# Mutations in a minibinder against ribonuclease VapC

The binder covers a surface of ribonuclease VapC formed mostly by the target's C-terminal stretch, where a leucine and accessible backbone lie among charged side chains. The site extends onto a largely polar helix face nearer the N terminus. The binder has 74 residues in three helices.

Target sequence: MGYLLDTNMVTAILKENPKVTNQLESLNRQNEEVFISGITYYEIERGLLAVKAVKKLSDFEKFLKKYQILLLDDMAIFQKASEIYADLKQRGLPIQDADIFIAATATIHNLIVVSHDSDLLRIKELQLEDWLQEELN

Starting binder sequence: MGEEARRFVEVLEAHPELELGRSLLAKAAANEARWERRARNPSLDPRTRRRYGRWAADMRALRRYLERWLEENS

Structure prediction before any mutation:
Amino acid sequence: MGYLLDTNMVTAILKENPKVTNQLESLNRQNEEVFISGITYYEIERGLLAVKAVKKLSDFEKFLKKYQILLLDDMAIFQKASEIYADLKQRGLPIQDADIFIAATATIHNLIVVSHDSDLLRIKELQLEDWLQEELN
Amino acid sequence: MGEEARRFVEVLEAHPELELGRSLLAKAAANEARWERRARNPSLDPRTRRRYGRWAADMRALRRYLERWLEENS
Repeated sequence: MGYLLDTNMVTAILKENPKVTNQLESLNRQNEEVFISGITYYEIERGLLAVKAVKKLSDFEKFLKKYQILLLDDMAIFQKASEIYADLKQRGLPIQDADIFIAATATIHNLIVVSHDSDLLRIKELQLEDWLQEELN
Repeated sequence: MGEEARRFVEVLEAHPELELGRSLLAKAAANEARWERRARNPSLDPRTRRRYGRWAADMRALRRYLERWLEENS
């Protein structure tokens, strides 16, 4: 089974959040594949460049050497994204295009999206895990 | 109910549609099954397995809630 990390999860890894890094280590021990979307690359890169975060840019480059980036390079991804958009619009449940493309990429590649964004729960047929959840105790 | 399970409920309460409820049920059931499998995986350390066990129990409670909700609203 493979996993697609959303932008917030990659940001948490770059901040060395132990919940997310422990989950990532657990998946490595199970020989699970982990990917990021080109959308997530863009969102992180633009933000780090905008604030000249040189150290974090370097950390991001090291992260990118470990994990494959899935590009929007298949028309099936755009067709799926269009279907997701149309369904959400008809149901009055809009979400941002970036999330739609991440969901479409995961669907086409049969991946589980890792996200803390509950907006993604609005997308039918999307598999989701949240690695930032807290226990209520 | 754990934080992730609470988010499922919050999404459904904001948009109480049968199709969304069925989608959330499917997601909860899939998460329950994956985390139960990990909780039983001997290649993982005991602390990690216990964490997955708690997450699976939260999803099981959520699944039962969603099943009841769908029965009452269909």

All structures and binding outcomes here come from computed models of the complex, not from measurement. Each mutant is made from and compared with the baseline, the best design so far. Residues belong to the binder unless marked as the target's.

## E to I at position 4, K to L at position 27

Predicted effect on affinity for this pair: strongly detrimental. In the baseline, E4 hydrogen-bonds to target Q133, and K27 to the backbone of target I123 and L126. Neither new side chain can make such bonds, which may be why the mutant has no reliable placement on the target.

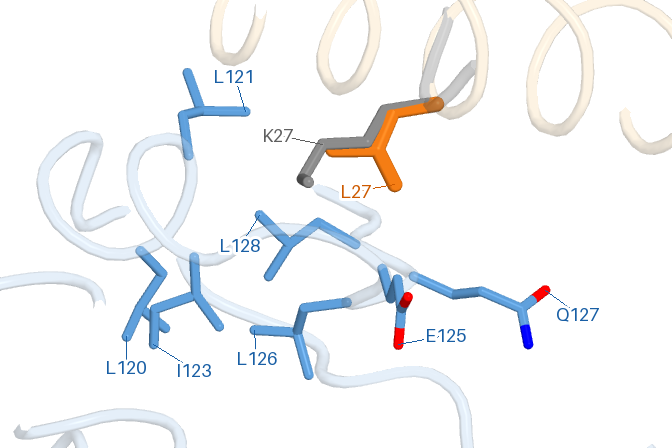
K to L at position 27, overlaid on the baseline pose near target I123 and L126, with the old side chain gray, the new one orange and target residues blue. Dashes in these pictures mark polar contacts in a single prediction; the text goes by what most predictions agree on, which may be fewer bonds.

## E to H at position 4, R to M at position 34

Predicted affinity class for this mutant: compromised. Baseline R34, on helix 2, lies against target I112, hydrogen-bonds to target Q127 and forms a salt bridge with target E129. Methionine offers a long chain without the charge. The mutant's pose is uncertain, and replacing E4 may also contribute.

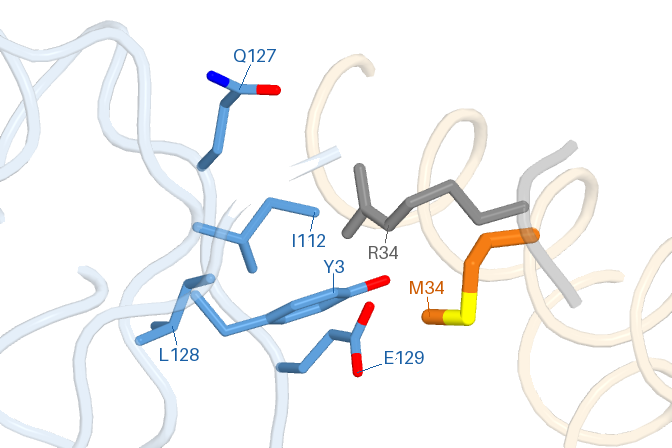
R to M at position 34, beside target I112, Q127 and E129.

## E to S at position 3, F to Y at position 8

As for these helix 1 mutations, the binder is predicted to end up binding far better. S3 only grazes target E134, giving up the backbone hydrogen bond of E3, while Y8 rests on target L121 as F8 does. Elsewhere, R7 gains a hydrogen bond to target S118, and W35 to target E129, so the benefit may be indirect. Both mutations enter the baseline.

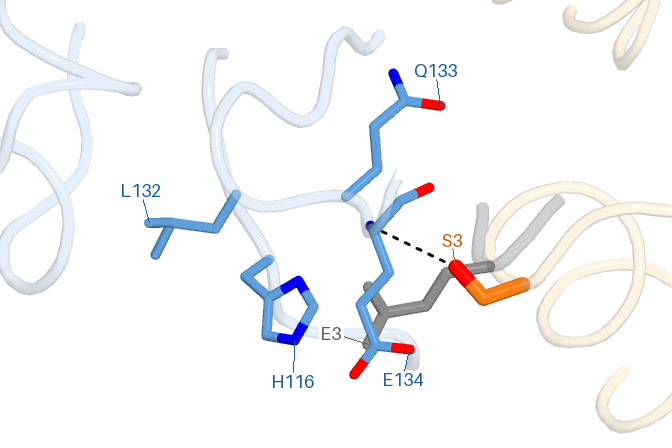
E to S at position 3, near target Q133 and E134.

## V to S at position 11, L to I at position 20

Expected effect on affinity: severely detrimental. Baseline V11 sits against target L121, and L20 brushes target R91, L121 and R122. The mutant cannot be placed with confidence. Polar serine plausibly weakens the hydrophobic cover over target L121, although the branching of I20 could also disturb helix 2.

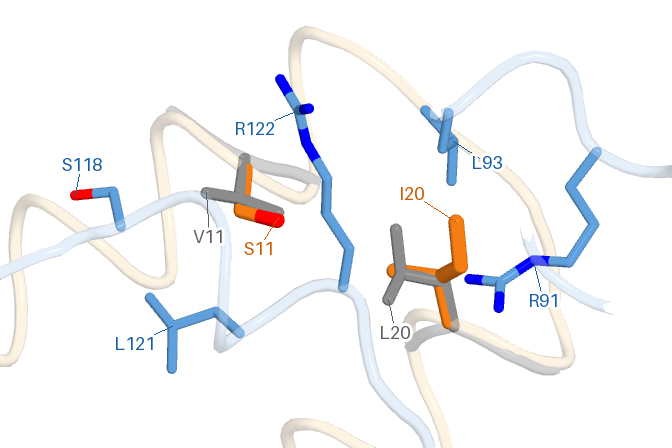
V to S at position 11 and L to I at position 20, overlaid on the baseline pose near target L121 and R122.

## Y to F at position 8, W to H at position 35

Computed affinity class for this pair: greatly improved. The restored F8 stays on target L121, and the smaller H35 touches target E129 without the hydrogen bond of W35. E4 trades a close approach to the like charge of target D130 for hydrogen bonds to that residue's backbone and to target Q133, and S3 settles against target E134.

These gains may outweigh the loss of R7's bond to the target H116 backbone and R38's salt bridge with target E129. Both mutations are carried forward.

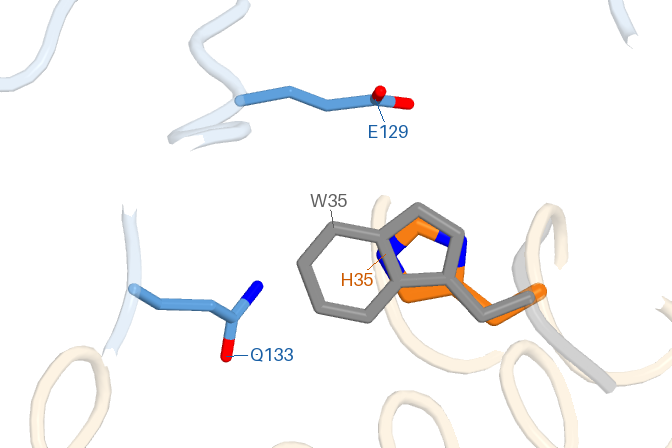
W to H at position 35, with target E129 and Q133.

## R to W at position 7, R to K at position 51

This mutant ends up binding far worse in the prediction. K51 keeps the hydrogen bond that R51 makes to target Q23. W7 spreads over target H116, D117, S118 and D130 but lacks arginine's hydrogen bond to target H116, and V11 loses contact with target S118. This polar, acidic patch probably suits a positive donor better than a bulky ring.

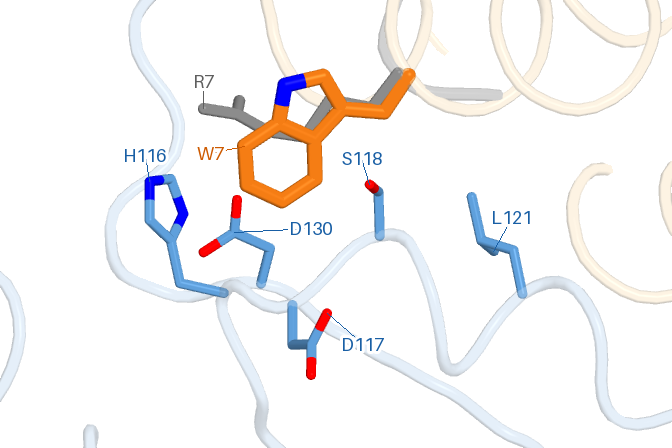
R to W at position 7, among target H116, D117, S118 and D130.

## H to S at position 15, R to L at position 38

Modelled effect on affinity: detrimental. H15, in the loop after helix 1, leans on target L93, whereas S15 merely skims target R122. Baseline R38 hydrogen-bonds to target Y3 and Q30 and pairs with target E32; L38 retains only a slight touch on target Q30. R34 also loses its packing against target E129. Either mutation could account for the decline.

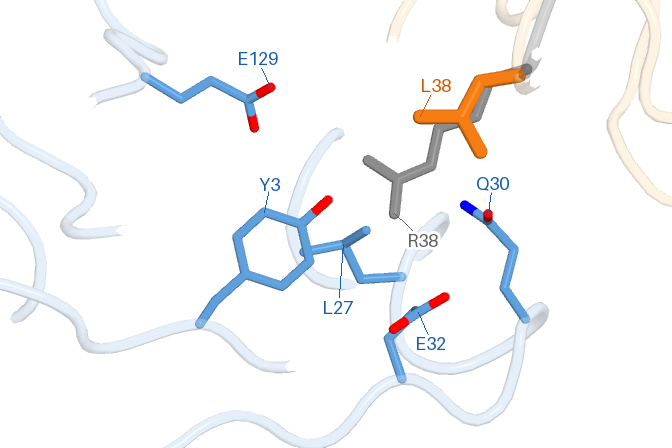
R to L at position 38, near target Y3, Q30 and E32.

## R to F at position 34, Y to F at position 52

Expected affinity class for this mutant: badly compromised. F34 removes the charge that pairs with target E129, and F52, on helix 3, removes the hydroxyl that bonds to target Q23 and S26. No dependable pose emerges, so blaming these polar losses is an inference from the baseline.

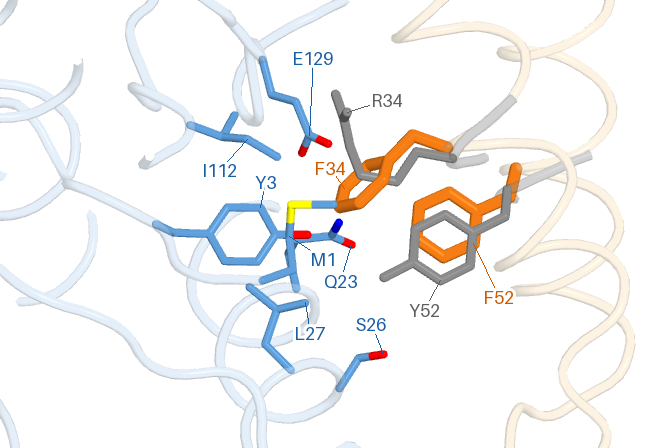
R to F at position 34 and Y to F at position 52, with target Q23, S26, I112 and E129.

## E to M at position 4, L to Y at position 24

With this pair, the binder is expected to bind worse. M4 exchanges glutamate's hydrogen bonds for packing against target L121, L128 and D130. Y24 keeps leucine's contact with target L121 and adds a bond to its backbone. Despite other new contacts, V11 no longer presses on target S118, nor K27 on target L121, perhaps because the patch is crowded.

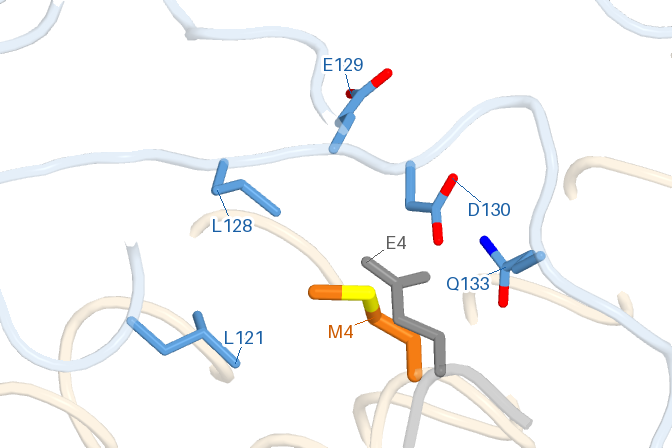
E to M at position 4, near target L121, L128 and D130.

## E to Q at position 4, R to Y at position 38

Computed effect on affinity: strongly detrimental. Q4 keeps the hydrogen bond to target Q133 but not the one to the target D130 backbone. Y38 hydrogen-bonds to target Y3 and E32 but cannot form arginine's salt bridge, and Y52 loses its packing on target Q23. Neutral hydrogen bonding seems a poor substitute at one or both positions.

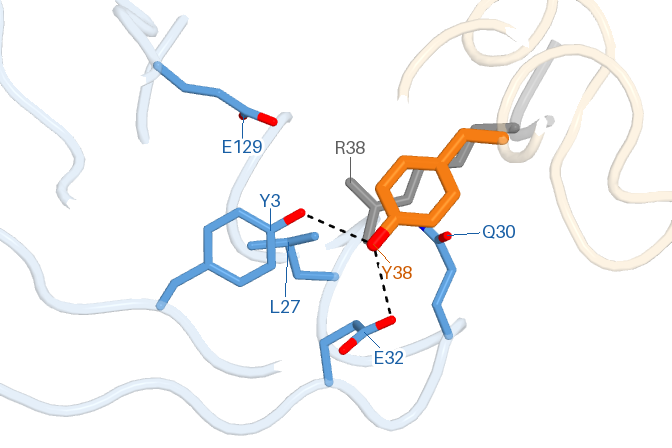
R to Y at position 38, beside target Y3, Q30 and E32.

## H to F at position 15, R to L at position 54

Modelled affinity class: severely compromised. In the baseline, H15 contacts target L93, and R54, on helix 3, forms a salt bridge with target E135. Phenylalanine might seem a good partner for a leucine, but this mutant has no trustworthy pose, so contacts cannot settle the cause.

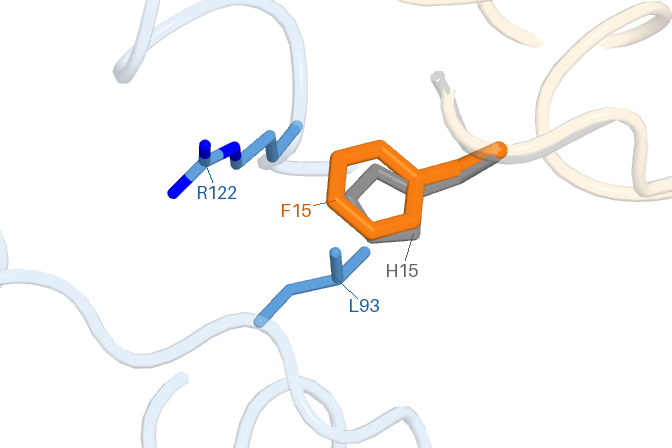
H to F at position 15, overlaid on the baseline pose by target L93 and R122.

## H to W at position 15, R to N at position 54

As for this combination, predicted binding ends up far worse. Tryptophan puts a larger ring where H15 meets target L93, and asparagine is polar but has no charge to offer target E135. The placement is again unresolved, so keeping position 54 polar is not enough.

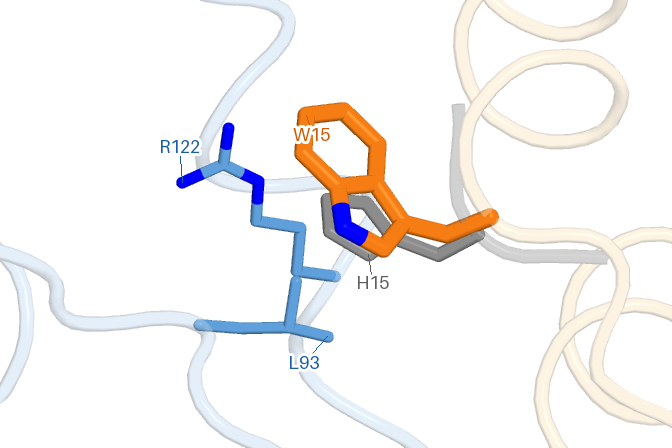
H to W at position 15, superimposed on the baseline pose near target L93 and R122.

## R to M at position 6, R to Q at position 54

Effect on affinity for this pair: essentially none expected. M6, like R6, scarcely reaches target L136. Q54 loses the salt bridge with target E135 and finds no lasting partner, while Y52 gains a hydrogen bond to target Q30. The bridge looks dispensable, which points to position 15 as the likelier problem in the previous two mutants. The baseline stays.

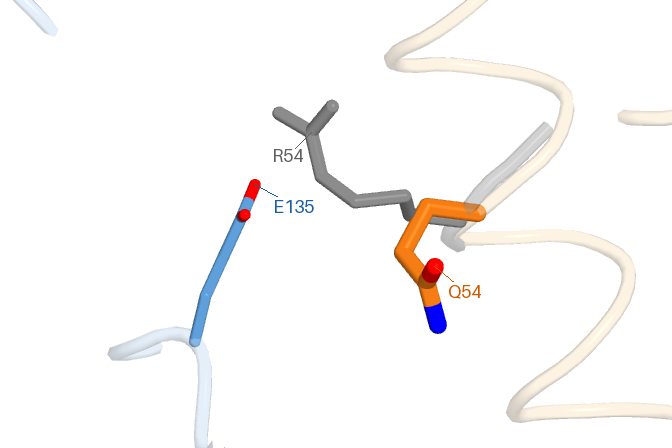
R to Q at position 54, with target E135.

## L to A at position 20, R to E at position 38

Predicted affinity class: heavily compromised. E38 puts a negative charge where arginine pairs with target E32, making repulsion likely. A20 shortens a side chain that has little target contact but might support the binder's fold. The model yields no firm pose to distinguish these explanations.

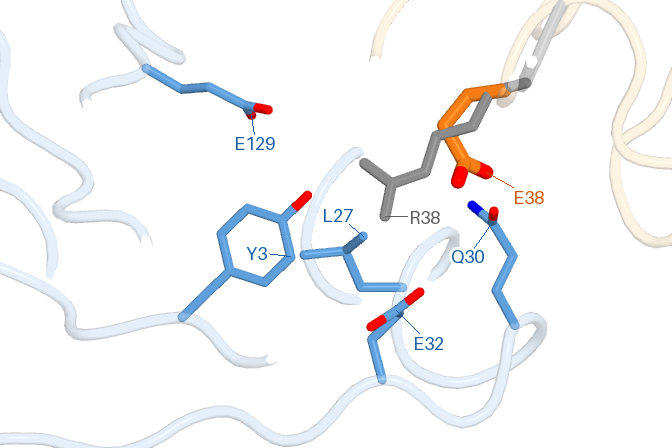
R to E at position 38, overlaid on the baseline pose near target Y3, Q30 and E32.

## R to K at position 38, T to D at position 48

With these mutations, the binder is predicted to bind better. K38 preserves arginine's hydrogen bonds to target Y3 and Q30 and its salt bridge with target E32. On helix 3, where T48 only grazes target S26, D48 hydrogen-bonds to it and pairs with target R29. Y52 also gains a bond to target Q30. D48 is the likelier source of the gain, though it is not tested alone. Both mutations join the baseline.

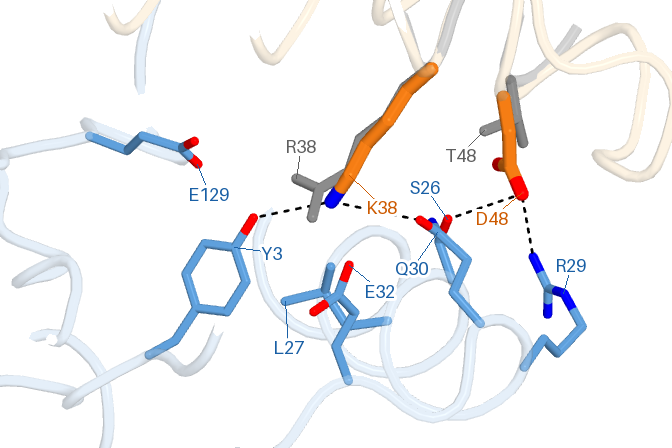
R to K at position 38 and T to D at position 48, with target S26, R29, Q30 and E32.

## H to V at position 15, K to I at position 27

Predicted effect on affinity: highly detrimental. V15 replaces the ring that meets target L93. I27 could in principle mimic lysine's packing against target L121, but it has no amine for the backbone of target I123 and L126. Either loss may matter, as the mutant's position on the target is uncertain.

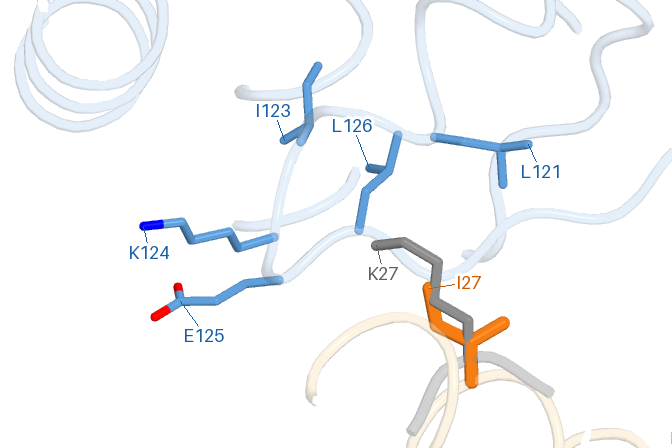
K to I at position 27, superimposed on the baseline pose near target L121, I123 and L126.

## E to D at position 17, R to Y at position 54

Expected affinity class: about unaltered. The shorter D17 loses the loop's salt bridge with target R91. Y54 replaces the bridge to target E135 with packing against target E135 and L136, and R51 gains contact with target E135. Either both bridges contribute little or the new packing compensates. Neither mutation is kept.

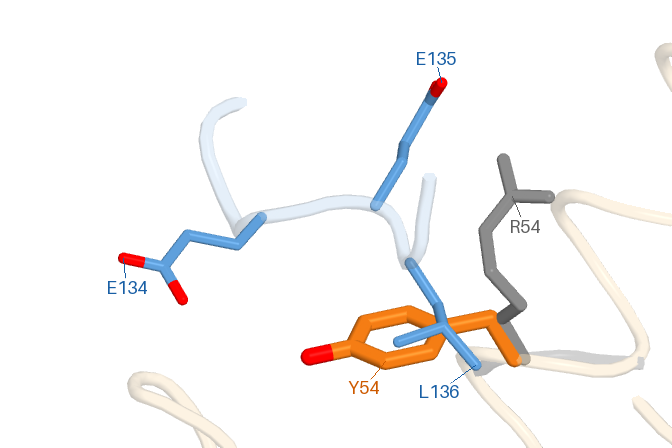
R to Y at position 54, beside target E134, E135 and L136.

## The final design and what VapC wants from a binder

The best design carries E to S at position 3, W to H at position 35, R to K at position 38 and T to D at position 48. Its interface is confidently modelled, and it is predicted to bind far better than the starting design.

Final binder sequence: MGSEARRFVEVLEAHPELELGRSLLAKAAANEARHERKARNPSLDPRDRRRYGRWAADMRALRRYLERWLEENS

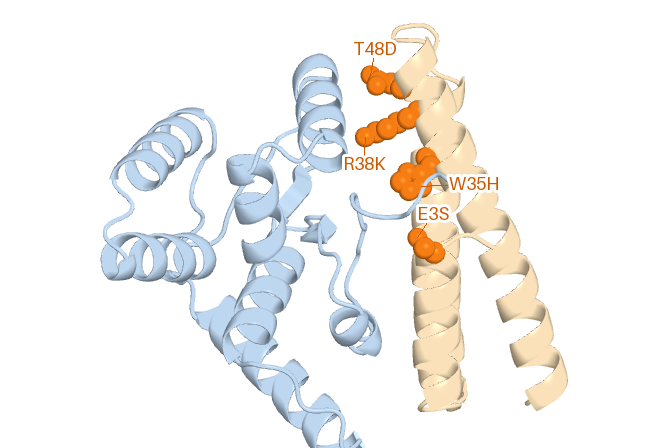
The final complex, with the target pale blue, the binder pale orange and side chains that differ from the start as orange spheres.

Because mutations come in pairs, preferences at single positions are inferences. The predictions favor hydrophobic cover over target L121, supplied by F8, V11 and L24, with histidine at position 15 against target L93. Around this patch they favor specific polar partners: E4 for target Q133 and the target D130 backbone, R7 for target H116, and K27 for the backbone of target I123 and L126.

Further along, they favor arginine at position 34 for target E129, lysine or arginine at position 38 for target E32, aspartate at position 48 for target S26 and R29, and the Y52 hydroxyl for target Q23 and S26. Smaller side chains are accommodated at positions 3 and 35, and positions 6, 17 and 54 tolerate at least some change.

The predictions argue against replacing the polar partners with hydrophobic residues, removing or reversing the positive charge at position 38, and adding bulk at position 7 or 24 merely to gain contact.